# Fitting a minibinder to an LprI family protein

How can a small helical protein cover greasy side chains while accommodating the charges around them? That is the problem posed by this site on a lysozyme inhibitor LprI family protein from Thermomonas sp. Methionines and leucines lie along its helices, with acidic groups, arginines and loop backbone nearby.

Target sequence: MKTLALLLLLLVAGHAAAGDELRCNPDGSQSEMNMCALDDFAAADKALNVMYRDVMACSAGNPVFVGKLKDAQRQWIRFRDAELAARFPVGPGEDERIVYGSMHPLLFYGEKTRLTRERTLQLRTYIEDVERNTHCDRSLLKEPGNYHAEDR

Starting binder, 66 residues: ELDLEGLRAAFRIARQDFRLWFFFSRAAAALEAGDPEAYEEQMRRLRDAYERNGGNARATFEELRR

Here is the predicted structure of the unmutated complex.
């Protein structure tokens, strides 16, 4: 009984380090920098979803456009996942943690963030490019985001 | 030996703009491939261009892509 209790304490102590790896610190360890990349992707994903919803909301009067954009977005998600798989290939039966080093999450989520931010800019043109896109009625937007590029 | 301070500085820069991520990711890949001299050169170029351009990511990108 003492031996089992000691082993359980050692296992718990071995897993107690998880709290040290949960926070983004860009000046920290590799694991803490990896957490920054995960946080950056979460923010980029949220921004994409906000942009997509704003485009859909302002375009609600054009159901053909809405249907086409829904399909385009599904295809883009498939493209993003395929592009990441091509950039970080893992063969059948391989483990990505063994194939790639400790920097892999930073590079993977950094690239996923890049592709996601690029898509958000592409979707923005449906709201801001009034010369090419007349589907969006901006009066239907309750709280539109700031869609301007930093450097026009 | 790995220059962690240089890596952290370049990571902070590249997180700000998706255009600069290209230069960071190539340098970091060189480090993972076991070429620390290529890594150091590419990371120094990114940081130096960023400082020369006053922290403007677009201007930094335009300089580095030449």
């Amino acid at each position: 009984m003492k031996t089992l209790a000691l082993l359980l304490l050692l296992l718990v102590a071995g897993h107690a380090a998880a709290g040290d790896e949960l926070r983004c610190n860009p000046d920290g360890s590799q694991s803490e920098m990896n957490m920054c990349a995960l946080d950056d992707f979460a923010a980029a994903d949220k921004a994409l979803n906000v942009m997509y919803r704003d485009v859909m909301a302002c375009s609600a009067g054009n159901p053909v456009f809405v249907g086409k954009l829904k399909d385009a977005q599904r295809q883009w998600i498939r493209f993003r996942d395929a592009e990441l798989a091509a950039r970080f290939p893992v063969g059948p039966g391989e483990d990505e943690r063994i194939v790639y080093g400790s920097m892999h999450p930073l590079l993977f989520y950094g690239e996923k963030t890049r592709l996601t931010r690029e898509r958000t800019l592409q979707l923005r043109t449906y709201i801001e490019d009034v010369e090419r896109n007349t589907h969006c009625d901006r009066s239907l937007l309750k709280e539109p985001g700031n869609y301007h590029a930093e450097d026009r | 030996e790995l220059d962690l301070e240089g890596l952290r500085a370049a990571f902070r820069i590249a997180r700000q703009d998706f255009r600069l991520w290209f230069f960071f990711s190539r340098a970091a890949a060189a480090l993972e491939a076991g070429d620390p001299e290529a890594y150091e050169e590419q990371m120094r170029r990114l940081r130096d261009a960023y400082e020369r351009n006053g922290g403007n990511a677009r201007a930094t990108f335009e300089e580095l892509r030449r």

Structures and outcomes alike are computed, so each verdict on binding reflects how a predicted interface scores and involves no measurement. Every candidate carries mutations in the binder and is compared with the baseline, the best design up to that point.

## Charged positions on helices 1 and 4

What does Arg8Asn do in helix 1?

Result: The calculation disfavors it. Arg8 hydrogen-bonds to the backbone of target Asp27 and Gly28 and lies against target Met33. Asparagine is probably too short to reach that loop, though the model cannot place this variant reliably.

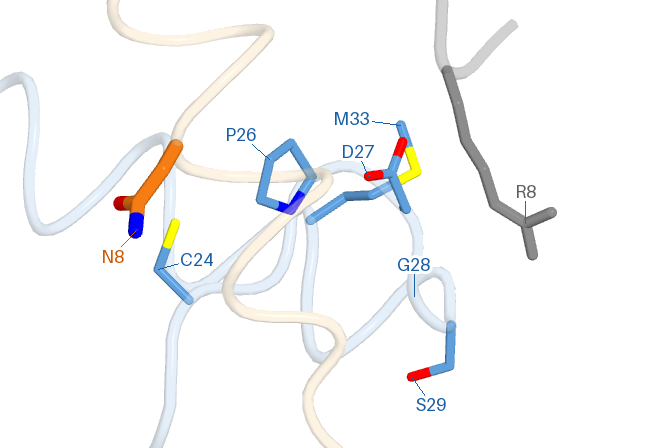
Arg8Asn overlaid on the earlier pose near target Asp27, Gly28 and Met33, with the old side chain gray, the new one orange and target residues blue. Only one of the repeated predictions is pictured each time, with dashes for its possible hydrogen bonds; some don't hold up in repeat predictions, and the text doesn't count them.

How does Arg12Lys, one turn along, compare?

Result: Computed binding goes up, and Lys12 enters the baseline. Both side chains rest on target Pro26 and form a salt bridge with target Asp27, so the contacts do not explain the gain.

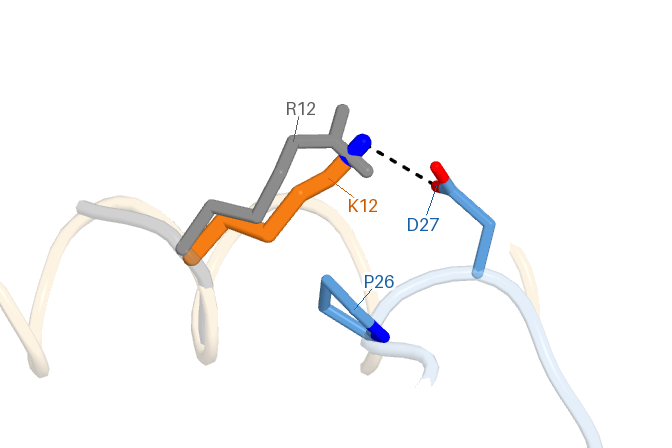
Arg12Lys beside target Pro26 and Asp27.

What follows from Arg58Glu in helix 4?

Result: The rank is essentially unchanged, and the baseline stands. Arg58 only grazes target Asp151, and glutamate finds no lasting partner. Tolerance of a reversed charge suggests that this position contributes little.

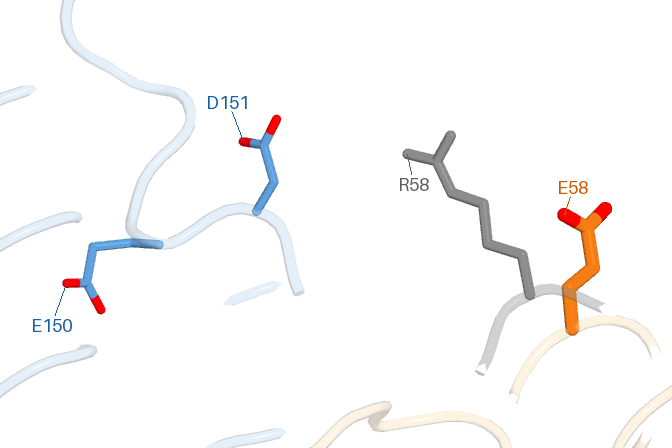
Arg58Glu near target Glu150 and Asp151.

How does Arg15His fare in helix 1?

Result: It ranks far worse. Arg15 lies across target Cys36 and forms a salt bridge with target Asp40. Histidine, shorter and mostly neutral, is unlikely to replace that pairing, and its pose is uncertain.

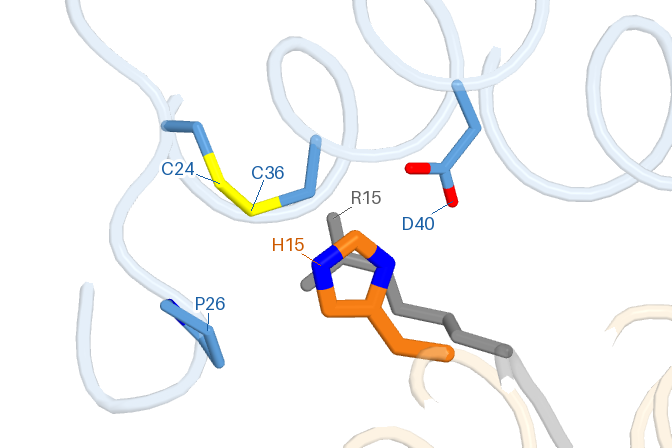
Arg15His with target Cys24, Pro26, Cys36 and Asp40.

What is the effect of Arg8Glu?

Result: It is predicted to destabilize the complex greatly. No dependable pose emerges, but glutamate cannot donate arginine's hydrogen bond to the backbone of target Gly28. It would also bring negative charge toward target Asp27, which may explain a larger penalty than asparagine's.

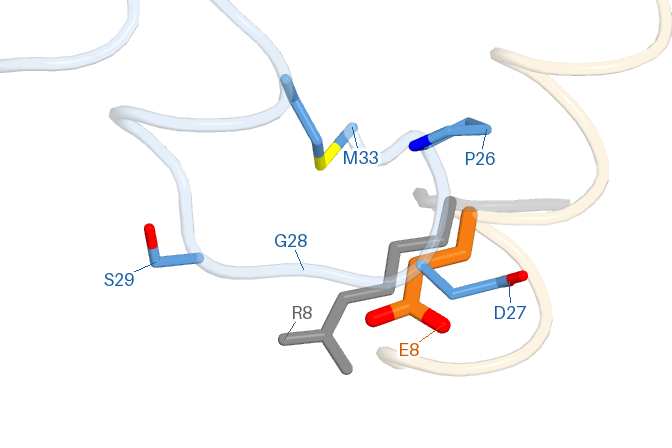
Arg8Glu overlaid on the earlier pose near target Asp27, Gly28 and Met33.

How do Arg15Phe and, in helix 2, Leu31Ile perform together?

Result: The pair is far inferior by the score, with no trustworthy placement. Phenylalanine cannot form the salt bridge to target Asp40, whereas Leu31 only brushes target Met103. Position 15 is the likelier cause, although neither mutation is isolated.

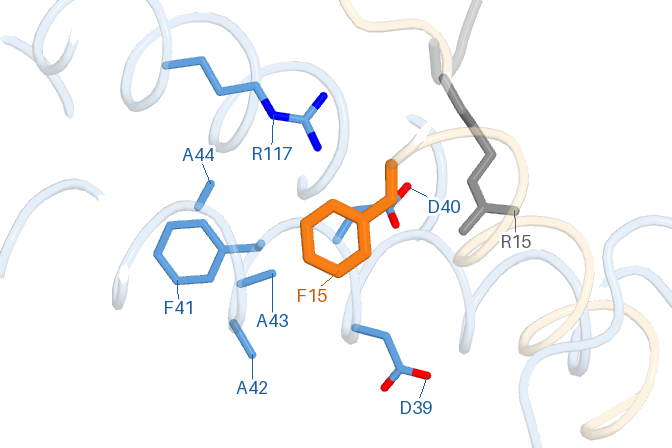
Arg15Phe overlaid on the earlier pose near target Asp40 and Arg117.

What about Arg15Glu with Arg58Val?

Result: Computed binding falls steeply. The pose is unresolved, but Glu15 would set an acid against target Asp40, in place of a salt bridge. Given the earlier indifference at position 58, suspicion falls mainly on Glu15.

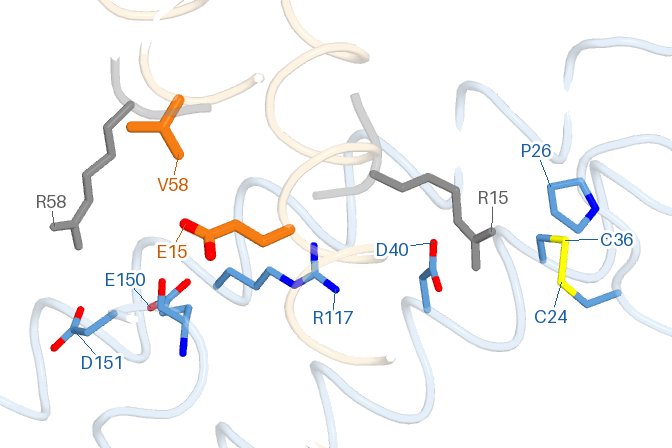
Arg15Glu and Arg58Val overlaid on the earlier pose near target Cys36, Asp40 and Asp151.

## Nonpolar contacts on helices 1 and 2

Where does Phe18Ile, in helix 2, rank?

Result: It ranks worse than the baseline. Phe18 nestles among target Arg114, Arg117, Glu118 and Leu121, where even the charged residues offer hydrocarbon stems. Smaller, branched isoleucine probably covers them less well, though its placement is in doubt.

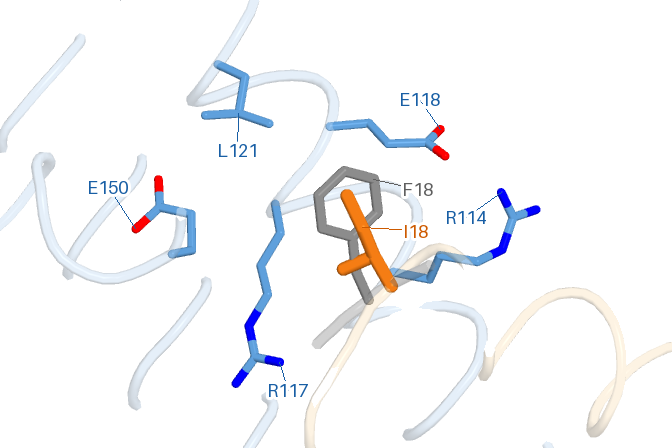
Phe18Ile among target Arg114, Arg117, Glu118 and Leu121.

What happens with Leu7Phe in helix 1?

Result: The calculation favors it, and Phe7 is carried forward. Leucine touches target Met33 and Met103; the ring keeps both and reaches target Leu106, plausibly burying more nonpolar surface. A hydrogen bond involving backbone also appears between binder Arg15 and target Arg117.

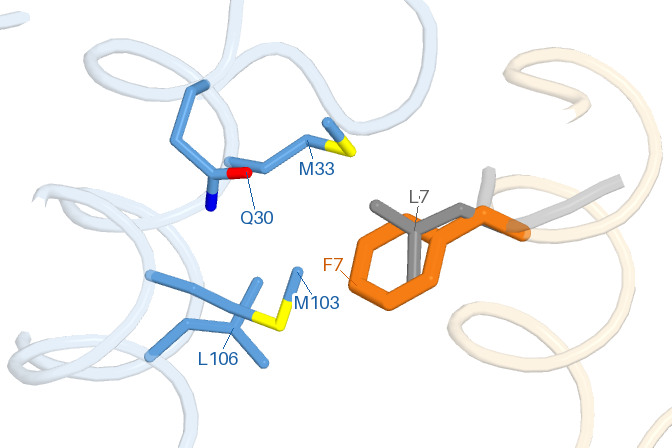
Leu7Phe with target Gln30, Met33, Met103 and Leu106.

And Phe7Ser at the same position?

Result: This candidate is strongly disfavored by the calculation, and the model settles on no reliable arrangement. A small polar serine would presumably leave target Met33, Met103 and Leu106 without the cover the ring provides.

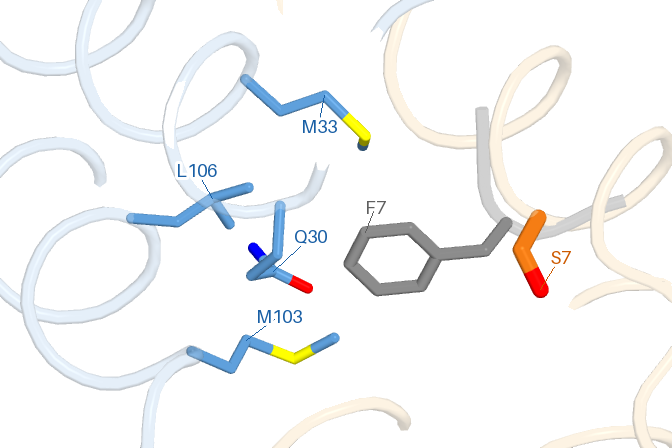
Phe7Ser with target Gln30, Met33, Met103 and Leu106.

What does Phe22Pro do in helix 2?

Result: It ranks far better and becomes the baseline. Phenylalanine only skims target Arg114, while proline sits against it. The compact ring may allow a closer fit or restrain the local backbone, but this contact alone hardly explains so large a gain.

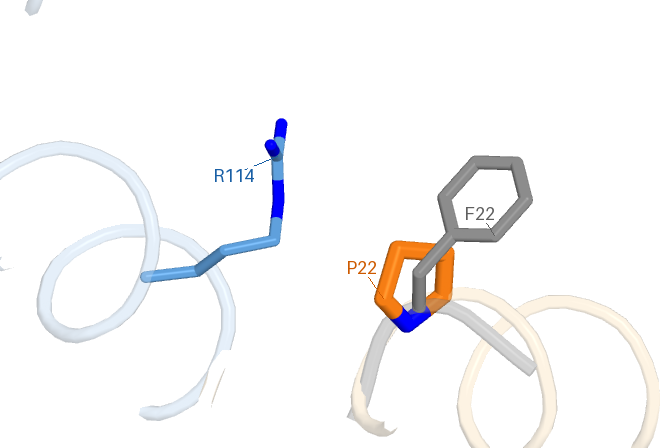
Phe22Pro beside target Arg114, with the old binder overlaid on the new pose.

How does Pro22Tyr combined with Arg58Gln compare?

Result: The combination is inferior by the score. Tyr22 has only glancing contact with target Arg114, as phenylalanine did, and neither residue at 58 engages the target steadily. Losing proline is the probable cause, though the mutations are tested together.

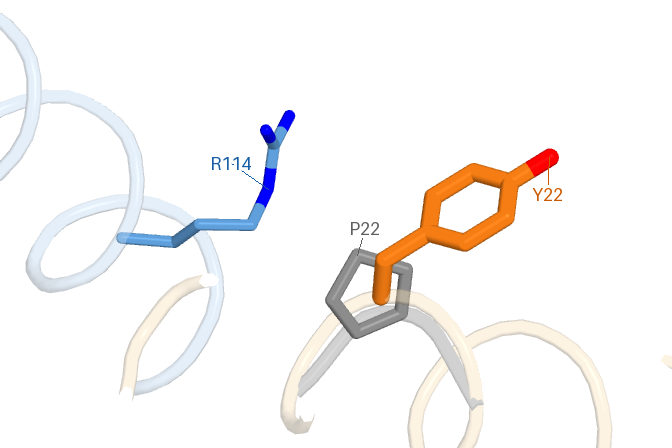
Pro22Tyr beside target Arg114.

What comes of Trp21Asn, next door?

Result: Computed binding drops sharply. Trp21 lies over target Leu106 and Gly110, where the lack of a side chain on glycine leaves room for a broad ring. Asparagine holds no persistent contact and the binder shifts, suggesting that tryptophan anchors the pose.

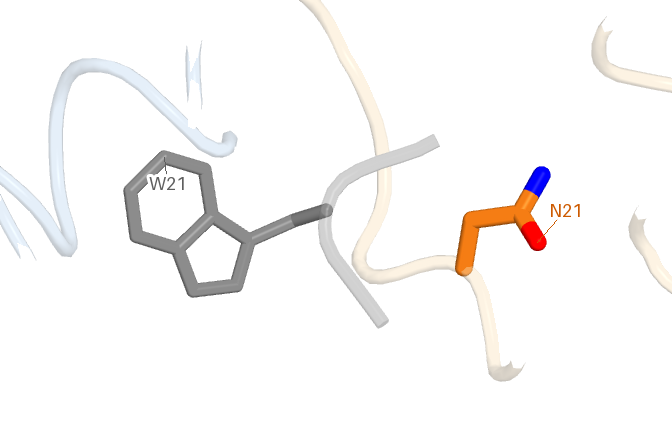
Trp21Asn, with the old binder overlaid on the new pose.

How do Phe7Tyr and Leu31Phe fare as a pair?

Result: Together they are predicted to stabilize the complex, and both join the baseline. Tyr7 keeps the contacts with target Met33 and Met103 and now touches and hydrogen-bonds to target Gln30. Phe31 reaches target Met103, which Leu31 does not steadily contact. Either or both could account for the gain.

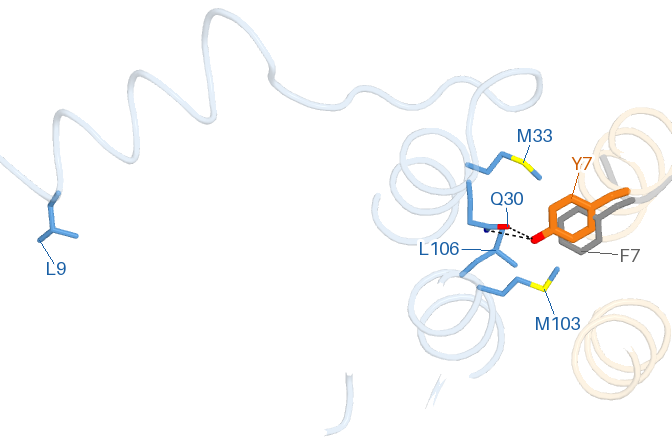
Phe7Tyr with target Gln30, Met33, Met103 and Leu106.

What about Tyr7Lys with Glu32Leu, in helix 2?

Result: This pair ranks worse. Lys7 retains the hydrogen bond to target Gln30 and touches both methionines, but packs less against Gln30. Position 32 trades target Met103 for target Tyr100, and binder Phe31 also loses Met103. Thinner coverage of that methionine may be the cost, with neither mutation singled out.

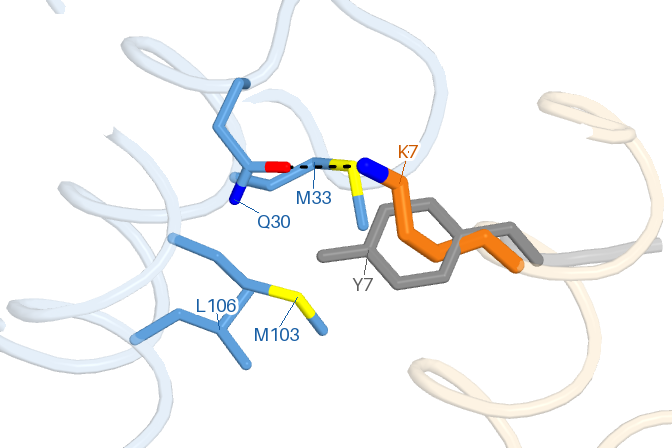
Tyr7Lys with target Gln30, Met33, Met103 and Leu106.

## Polar groups around the nonpolar patch

What is the outcome of Arg15Ile?

Result: It is predicted to destabilize the complex. Isoleucine merely brushes target Asp40, giving up both the salt bridge and the contact with target Cys36. Like the other replacements here, it lacks arginine's combination of reach and positive charge.

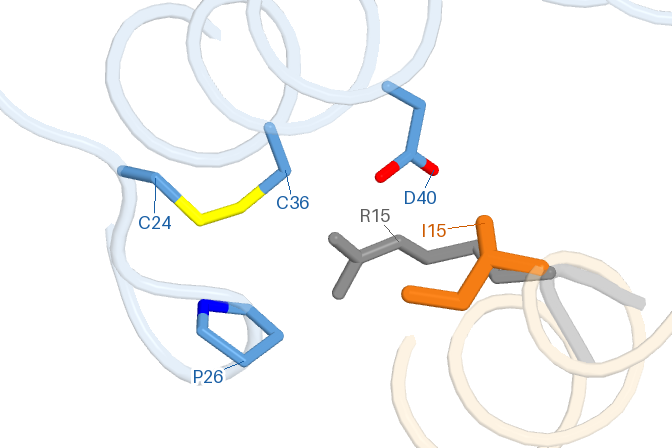
Arg15Ile with target Cys24, Pro26, Cys36 and Asp40.

How does Ser25Lys fare in helix 2?

Result: It is far inferior by the score. Serine makes only light contact with target Leu107. Lysine gains a salt bridge with target Glu111 but approaches target Arg87, so repulsion, perhaps with crowding, appears to outweigh the new pairing.

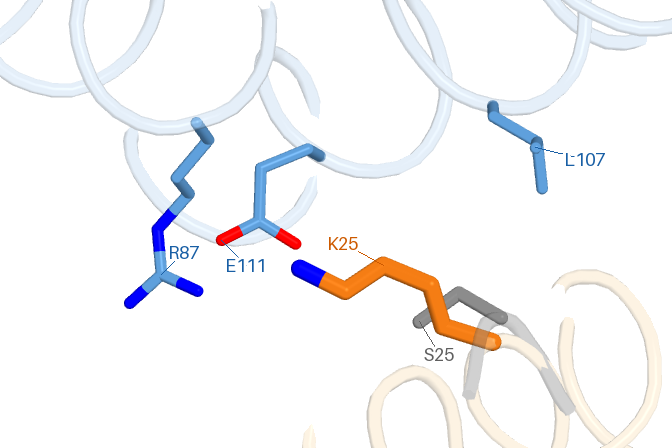
Ser25Lys with target Arg87, Leu107 and Glu111.

What does Phe11Tyr do in helix 1?

Result: Computed binding stays about level, and Phe11 is retained. Both rings contact target Pro26, Met33, Cys36 and Leu106. Tyrosine adds a hydrogen bond to the backbone of target Ala37, which may only repay the cost of taking its hydroxyl out of water.

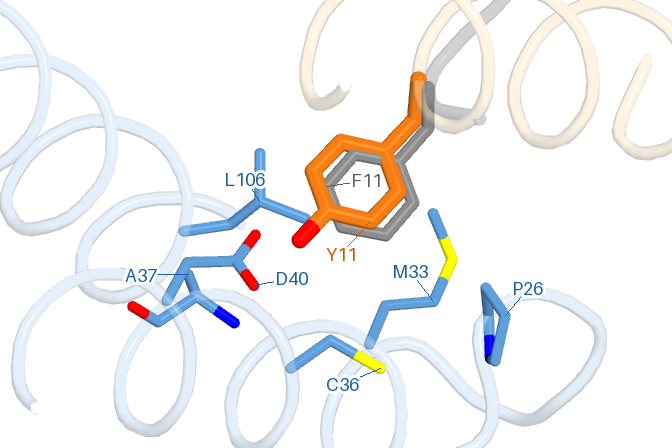
Phe11Tyr with target Pro26, Met33, Cys36, Ala37 and Leu106.

## The assembled interface

The best design carries Leu7Tyr, Arg12Lys, Phe22Pro and Leu31Phe. It ranks far better than the start, and its interface is predicted with confidence.

Final binder: ELDLEGYRAAFKIARQDFRLWPFFSRAAAAFEAGDPEAYEEQMRRLRDAYERNGGNARATFEELRR

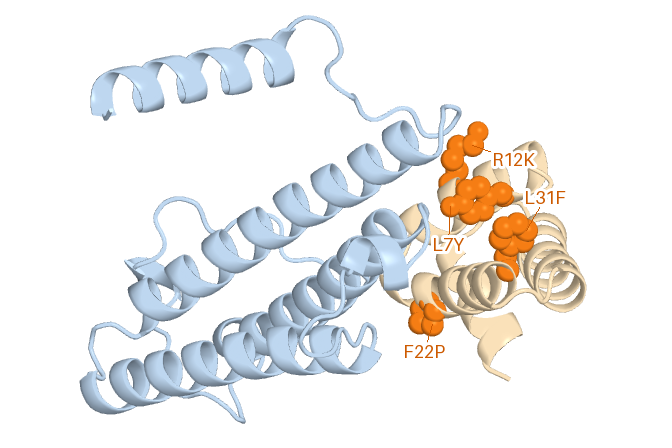
The final complex, with the target pale blue, the binder pale orange and the side chains that differ from the start as orange spheres.

## What this target wants

The predictions favor aromatic cover for the nonpolar surface: a ring at binder position 7 over target Met33 and Met103, phenylalanine or tyrosine at 11, Phe18 beside target Leu121, and Trp21 over target Leu106 and Gly110. Tyr7 and Phe31 are favored as a pair, and compact Pro22 suits target Arg114. Binder Phe24 and Ala28 add contacts with target Leu106 and Leu107, respectively, but are untested.

Along helix 1, the calculations prefer long, positive side chains: Arg8 for the target's loop backbone, Lys12 for target Asp27 and Arg15 for target Asp40. Position 58 appears to matter little.

They argue against short or acidic replacements at 8 and 15, small polar residues at 7 and 21, isoleucine at 18, aromatic rings at 22 and lysine at 25. An added hydrogen bond or salt bridge does not by itself raise predicted binding, so each needs weighing against the charges and packing around it.